# Mutating a minibinder against a Kangiella amidohydrolase family protein

Our target was a nicotinamide-nucleotide amidohydrolase family protein from Kangiella.

Target sequence: MVVTAESCTGGMISAACTNLAGSSQWFDRAFITYSNNAKHEMLGVPMELIEAAGAVSMDVVKSMAKGAYNRAGKGKRIAIAVSGIAGPDGGSEDKPVGTVWFGYAHALGAGAHKLVFAGNRVQVRQQTVEKALELIDSLIEDFA

Starting minibinder sequence: SPNYTEAEPAAQSNELAAIINGLMEEVARENGYDELTNDVVDEVLFDPKFIRRADRAMAAFPNPQIARIYRTILRRMRKFAAIARAQ

Modelled complex:
Amino acid sequence: MVVTAESCTGGMISAACTNLAGSSQWFDRAFITYSNNAKHEMLGVPMELIEAAGAVSMDVVKSMAKGAYNRAGKGKRIAIAVSGIAGPDGGSEDKPVGTVWFGYAHALGAGAHKLVFAGNRVQVRQQTVEKALELIDSLIEDFA
Amino acid sequence: SPNYTEAEPAAQSNELAAIINGLMEEVARENGYDELTNDVVDEVLFDPKFIRRADRAMAAFPNPQIARIYRTILRRMRKFAAIARAQ
């Protein structure tokens, strides 16, 4: 079963996952944690971690994925988290607009990786959806 | 860089999903089912008629990024269904 934790995508990943008939057989739930308080309250991401590393960071997105995994029951499952800067504002020199961290968690561990997407807010969010689905599909092949 | 189309991505996603869901219903009906239950979906996902029609619809879809998303979703659904049938 697949679980998502979305920030910058606002539910777009889960919407794509649930658009086809039969989705309930492989998709379980989504956590839409747009604010830092929501990341803490819904997923257990420590506020001090968000304050130290920023919401768009390796440590926070991995914590989001672990939090989602731990809150999705006890069956076979993978959790995918995204946290990014879709723009047009919010970028910095070390985290430019288009920066998106992807986190994952499953029974054997957790990890994260970063991409920096080109384009406007719509394009960054849509590329994030595409890459999240690619990651989901890749992890099932390795895990299942 | 990705090919950008002028249409809203959410509307395009809903449009292609509706086409693919319609193809599932069509093939299910041709196979004698009157309801698209989870078990029927699993059967239809591997039906050659559905595979050909869905591949054509995605190949013809104007936004290639949206088409790639639904190719990935269908591949994921087929992998899950294949694991379930093996058990």
């Amino acid at each position: 079963m697949v679980v998502t934790a979305e920030s910058c995508t606002g539910g777009m990943i889960s919407a794509a996952c649930t658009n086809l008939a039969g989705s309930s057989q492989w998709f379980d739930r989504a956590f839409i944690t747009y604010s830092n308080n929501a990341k803490h309250e819904m997923l257990g991401v420590p506020m001090e971690l968000i304050e130290a590393a920023g919401a768009v960071s390796m440590d926070v997105v991995k914590s989001m994925a672990k939090g989602a995994y731990n809150r999705a029951g006890k069956g076979k499952r993978i959790a995918i988290a995204v946290s990014g800067i879709a723009g047009p504002d919010g970028g910095s020199e070390d985290k430019p607009v288009g920066t998106v961290w992807f986190g994952y968690a499953h029974a054997l561990g957790a990890g994260a990786h970063k991409l920096v997407f080109a384009g406007n807010r719509v394009q960054v969010r849509q590329q994030t959806v595409e890459k999240a689905l690619e990651l989901i599909d890749s992890l099932i092949e390795d895990f299942a | 860089s990705p090919n950008y189309t002028e249409a809203e991505p959410a509307a395009q996603s809903n449009e292609l999903a509706a086409i693919i869901n319609g193809l599932m219903e069509e093939v299910a009906r041709e196979n004698g089912y009157d309801e698209l239950t989870n078990d029927v979906v699993d059967e239809v996902l591997f039906d050659p008629k559905f595979i050909r029609r869905a591949d054509r619809a995605m190949a013809a879809f104007p936004n290639p990024q949206i088409a790639r998303i639904y190719r990935t979703i269908l591949r994921r659904m087929r992998k899950f269904a294949a694991i379930a049938r093996a058990q």

Every structure and binding effect here was predicted by computation, and none was measured.

## 1. Y70M

With the mutation Y70M, the binder was predicted to hold the target less strongly. Y70, in the binder's fourth helix, had rested against target N19 and L20 and hydrogen-bonded to N19. Methionine kept only the L20 contact, and binder S13 and N14 lost their hydrogen bonds to N19 as well. The tyrosine, with its rigid ring and polar tip, may have helped organize this whole patch. The starting design remained the running best.

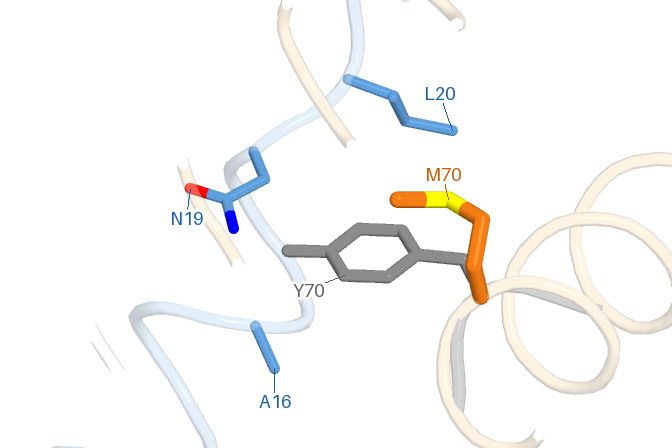
Y70M, with the old side chain in gray, the new one in orange, and target A16, N19 and L20 in blue. The close-ups each come from a single predicted structure, whose polar contacts are dashed; the text follows the consensus of the predictions, so the two can differ.

## 2. E6D and A84K

The computed verdict on E6D together with A84K was improved binding. Position 6, in the binder's first helix, made no steady target contact with either acid. In the fourth helix, lysine reached out to hydrogen-bond with target Q25, where alanine had offered no lasting contact. That bond was a tempting explanation, but the mutations arrived together, so neither could claim the credit. Both entered the running best.

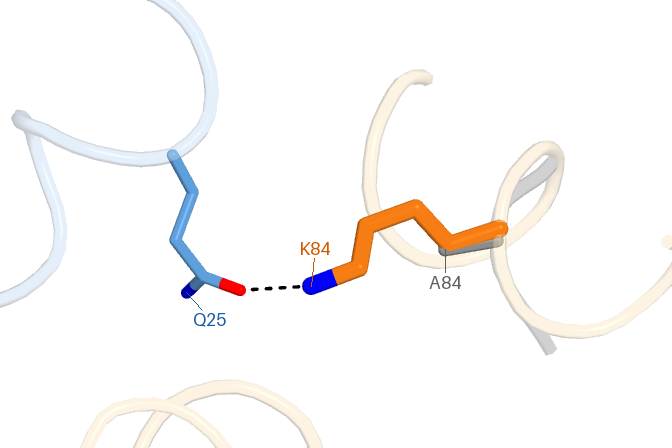
A84K beside target Q25.

## 3. P9L

When introduced into the running best, P9L improved predicted binding. Proline, in the binder's first helix, had touched target V122 and Q126, whereas leucine touched only Q126. But notice what happened about a turn away: binder D6 now lay against target V122 and formed a salt bridge with R125. Proline constrains the backbone, so replacing it may have let this end of the helix settle against the target. L9 was carried forward.

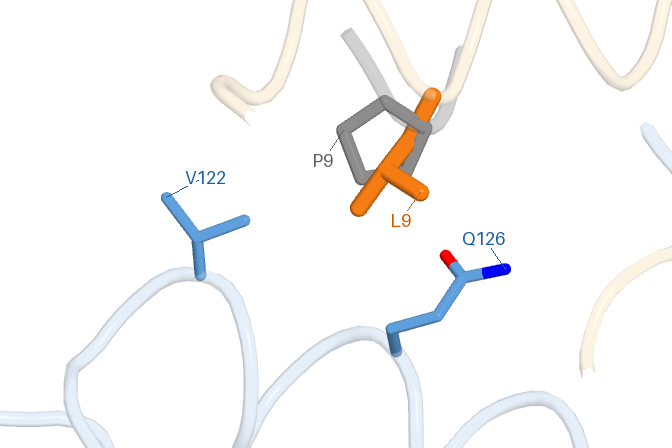
P9L with target V122 and Q126.

## 4. N38D

Set against the running best, N38D came out about equivalent in predicted binding. N38, in the binder's second helix, had leaned on target Q25 and hydrogen-bonded to it through the binder backbone. Aspartate did the same. A backbone bond needs no particular side chain, and these two are similar in shape, which probably explained the tolerance. The running best kept N38.

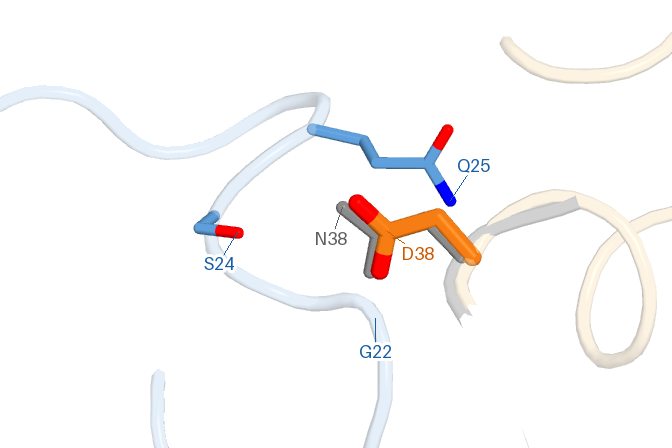
N38D near target G22, S24 and Q25.

## 5. K79Q

The modelled interface after K79Q was plausibly less stable. From the binder's fourth helix, K79 had formed a salt bridge with target D137 and rested against I140. Glutamine merely grazed D137. Lysine offers both a positive tip and a long hydrocarbon stem, and the shorter, neutral glutamine apparently replaced neither. The lysine stayed.

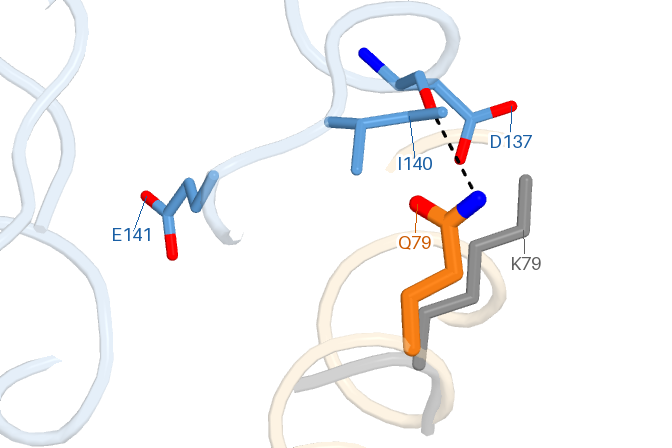
K79Q with target D137, I140 and E141.

## 6. R75Q

With R75Q, the binder was expected to bind about as strongly as before. Here, one turn earlier in the same helix, a salt bridge to target D137 became a hydrogen bond, while binder K79 gained packing against D137. So why was this charge dispensable? Perhaps glutamine preserved enough of the polar contact while the lysine remained close to the acid. The variant was not adopted.

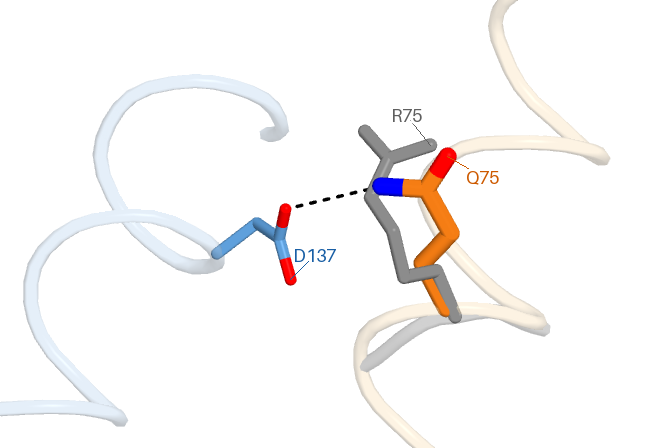
R75Q beside target D137.

## 7. I73L

The predicted verdict on I73L was essentially unchanged binding. I73, in the binder's fourth helix, had nestled among target A16, L20 and L133. Leucine kept A16 and L133 but traded L20 for C17 and W26. This hydrophobic patch seemed able to accommodate either branching pattern in a side chain of the same size. The running best retained isoleucine.

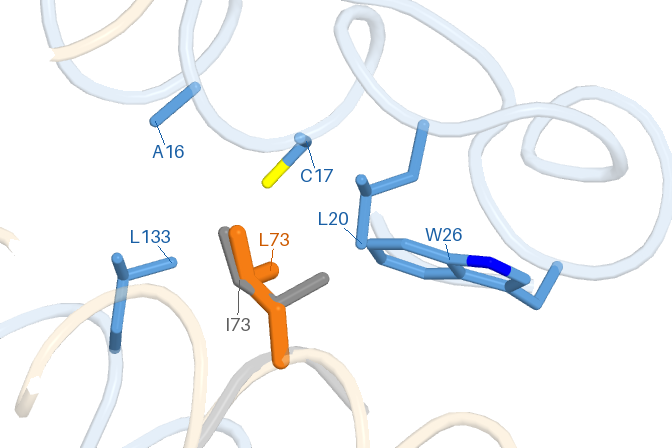
I73L among target A16, C17, L20, W26 and L133.

## 8. I83L

Introducing I83L had no appreciable effect on modelled binding. Near the end of the binder's fourth helix, I83 had only brushed target I140 and A144, and leucine only brushed I140. With so little contact on either side of the swap, there was presumably little to gain or lose. I83 remained.

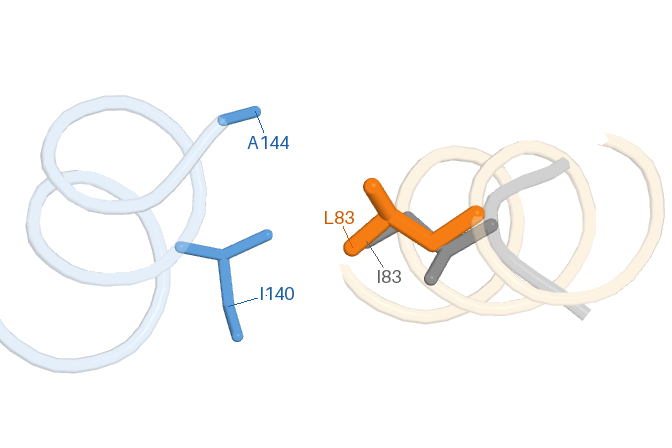
I83L with target I140 and A144.

## 9. D6E

Compared with the running best, D6E was predicted to be roughly equivalent. This restored the binder's original glutamate, now with L9 nearby. Like aspartate, it lay against target V122 and formed a salt bridge with R125, suggesting that either acid could serve. Binder N14 lost its hydrogen bond to target N19 without an evident net cost. D6 stayed in place.

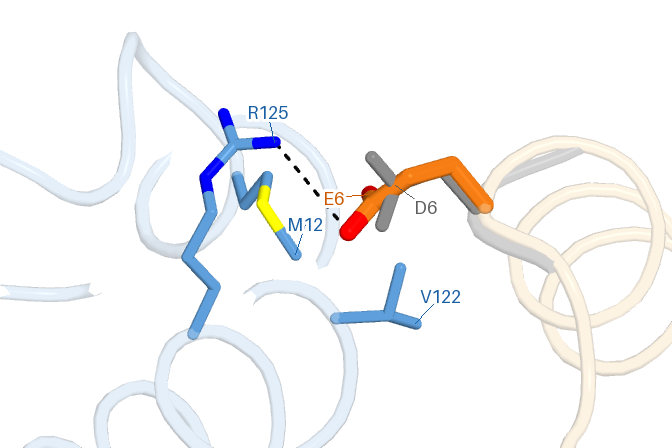
D6E near target M12, V122 and R125.

## 10. M77Y

After M77Y, the predicted interface was plausibly less stable. M77, in the binder's fourth helix, had fitted against target L20 and W26. Tyrosine kept W26, touched G22, and hydrogen-bonded to Q25 and the G22 backbone. However, it gave up L20, and binder V41 lost contact with target A21. The long, rigid aromatic side chain may have disturbed the local fit more than its new hydrogen bonds could repay. Methionine was retained.

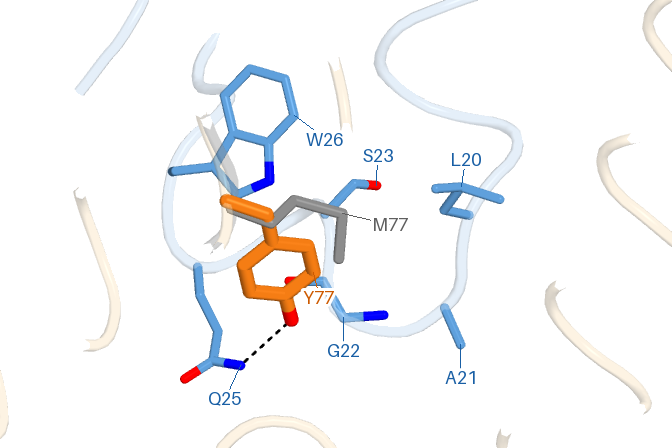
M77Y among target L20, A21, G22, S23, Q25 and W26.

## 11. R76I

With R76I, the binder was predicted to bind more strongly. Arginine, in the binder's fourth helix, had touched target W26 and I136 without forming a salt bridge to the target. Isoleucine kept those neighbors and added L133, D137 and I140. A compact hydrophobic side chain probably suited this largely nonpolar surface better than a long, charged one.

The effects spread further. Binder M24 gained contact with target L20, binder F80 exchanged target Q25 for V2 and A144, and binder N14 lost its hydrogen bond to target N19. This variant became the running best.

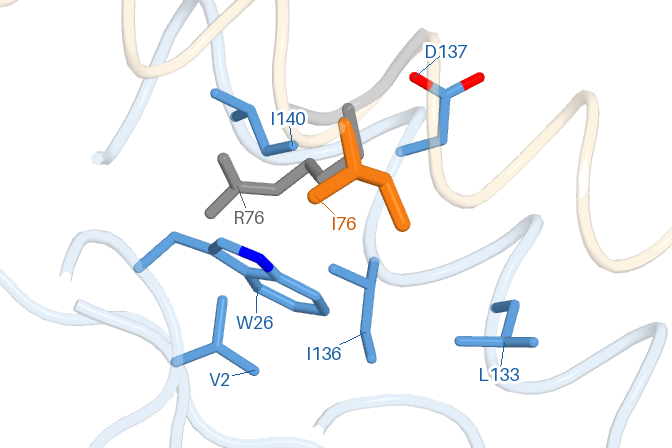
R76I with target V2, W26, L133, I136, D137 and I140.

## 12. Q65T

For Q65T, the computed verdict was binding much as before. Q65, early in the binder's fourth helix, had lain against target Q126 and hydrogen-bonded to E130. The shorter threonine scarcely reached either, while binder L9 picked up contact with target V122. Either that compensated, or the glutamine's contacts had contributed little. The running best kept Q65.

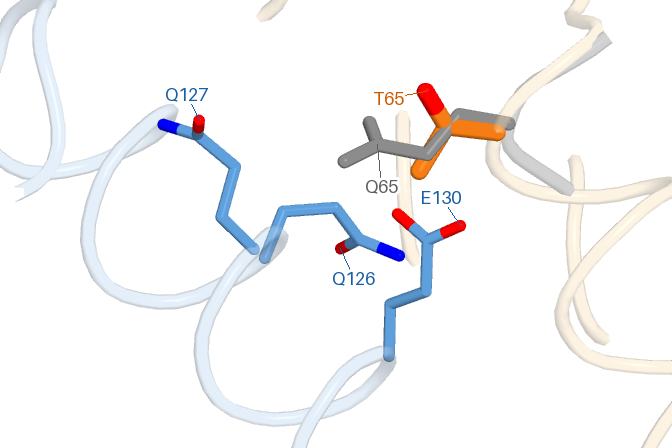
Q65T near target Q126, Q127 and E130.

## 13. A17K

When placed in the binder's first helix, A17K left predicted binding about the same. Alanine and lysine both rested against target N19, and the added charge found no salt-bridge partner on the target. Elsewhere, binder L36 gained contact with target A21, while binder S13 lost its hydrogen bond to N19. Those shifts may have offset each other, and A17 stayed.

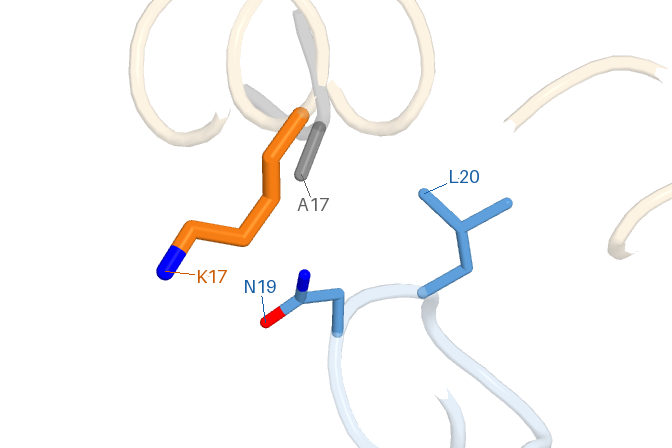
A17K beside target N19 and L20.

## 14. E26Q and K84A

Against the running best, E26Q with K84A was computed to be about equivalent. Position 26, in the binder's first helix, had no persistent target contact before or after. Returning binder position 84 to alanine removed the hydrogen bond to target Q25 that we saw appear in variant 2. That bond therefore looked dispensable here, although a compensating effect of E26Q could not be excluded. Neither mutation was carried forward.

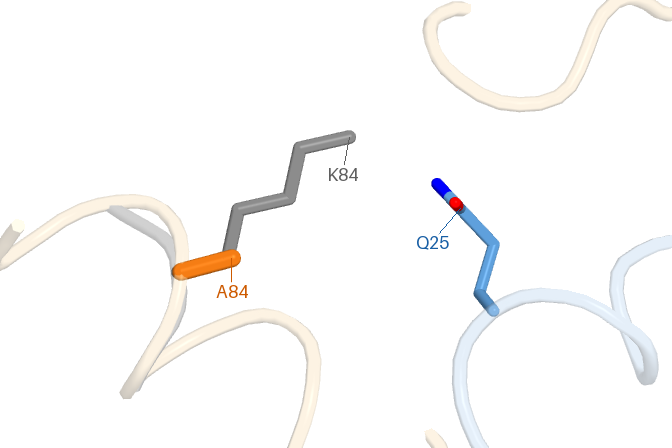
K84A beside target Q25.

## 15. F80D and I83V

The modelled interface after F80D and I83V was plausibly as stable as before. Both sat late in the binder's fourth helix. F80 had spread across target M1, V2, W26, I140 and A144, and aspartate kept only W26. Valine met target E141, where isoleucine had just skimmed I140 and A144.

Binder T72 gained contact with target D137, but binder M24 and I76 lost target L20 and I140, respectively. The contacts did not explain why so much lost packing cost so little. The running best was unchanged.

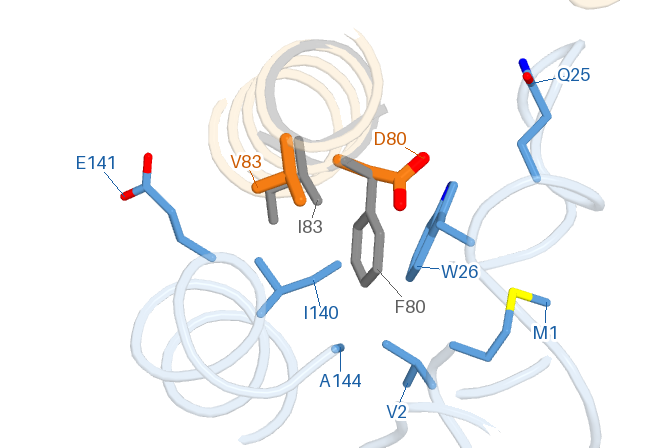
F80D and I83V with target M1, V2, Q25, W26, I140, E141 and A144.

## 16. N14T and M77H

Carrying N14T and M77H, the binder was expected to bind about as strongly as the running best. At position 14 in its first helix, either residue hardly reached target N19. Histidine at binder position 77 kept target W26 and exchanged L20 for G22. Binder Y70 gained a hydrogen bond to the backbone of target A16, binder I73 gained target W26, and binder M24 lost target L20.

Recall that tyrosine at 77 had also given up L20, so that loss alone was unlikely to explain its setback. The smaller histidine may have fitted more easily, though N14T and the intervening R76I clouded the comparison. Neither mutation was kept.

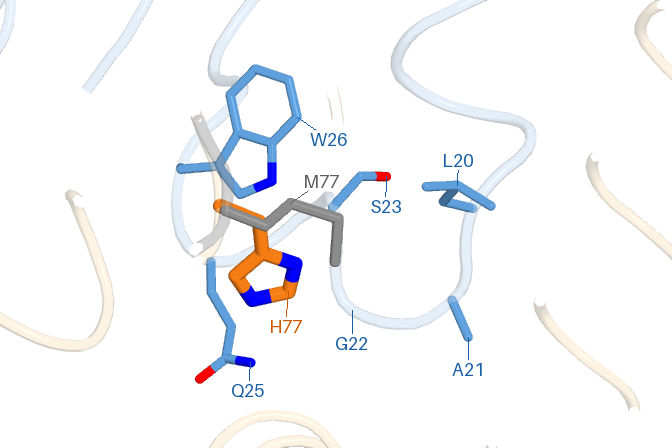
M77H among target L20, A21, G22, S23, Q25 and W26.

## The overall best design and what the predictions favored

The overall best was variant 11, which carried E6D, P9L, R76I and A84K. It was predicted to bind far better than the starting design, and its interface was modelled with confidence.

Final sequence: SPNYTDAELAAQSNELAAIINGLMEEVARENGYDELTNDVVDEVLFDPKFIRRADRAMAAFPNPQIARIYRTILRIMRKFAAIKRAQ

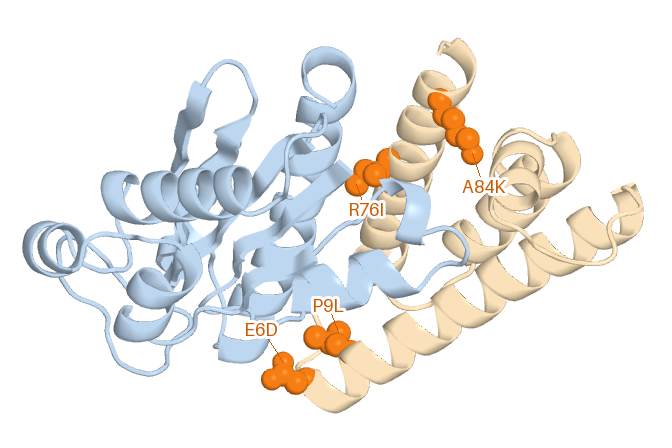
The final complex, with the target in pale blue, the binder in pale orange, and side chains that differ from the start as orange spheres.

So what did this target want? The predictions favored a hydrophobic face on the binder's fourth helix, set against target L20, W26, L133 and I136. That meant isoleucine over arginine at 76, isoleucine or leucine at 73, and methionine at 77, where histidine was also tolerated alongside N14T.

Around that face, they favored binder side chains that combined packing with a polar interaction: tyrosine at 70 for target N19 and L20, and lysine at 79 for target D137 and I140. In the first helix, they preferred leucine at 9, with either acid at 6 reaching target R125. Binder N21 hydrogen-bonded to the target backbone, and binder R68 paired with target E130, but neither was tested.

Binder positions 17, 38, 65, 75 and 83 accepted the substitutions tried, as did 80 and 84 within paired mutations. The choices to avoid, by these predictions, were proline at 9, methionine at 70, arginine at 76, glutamine at 79, and tyrosine at 77, even with the extra hydrogen bonds it brought.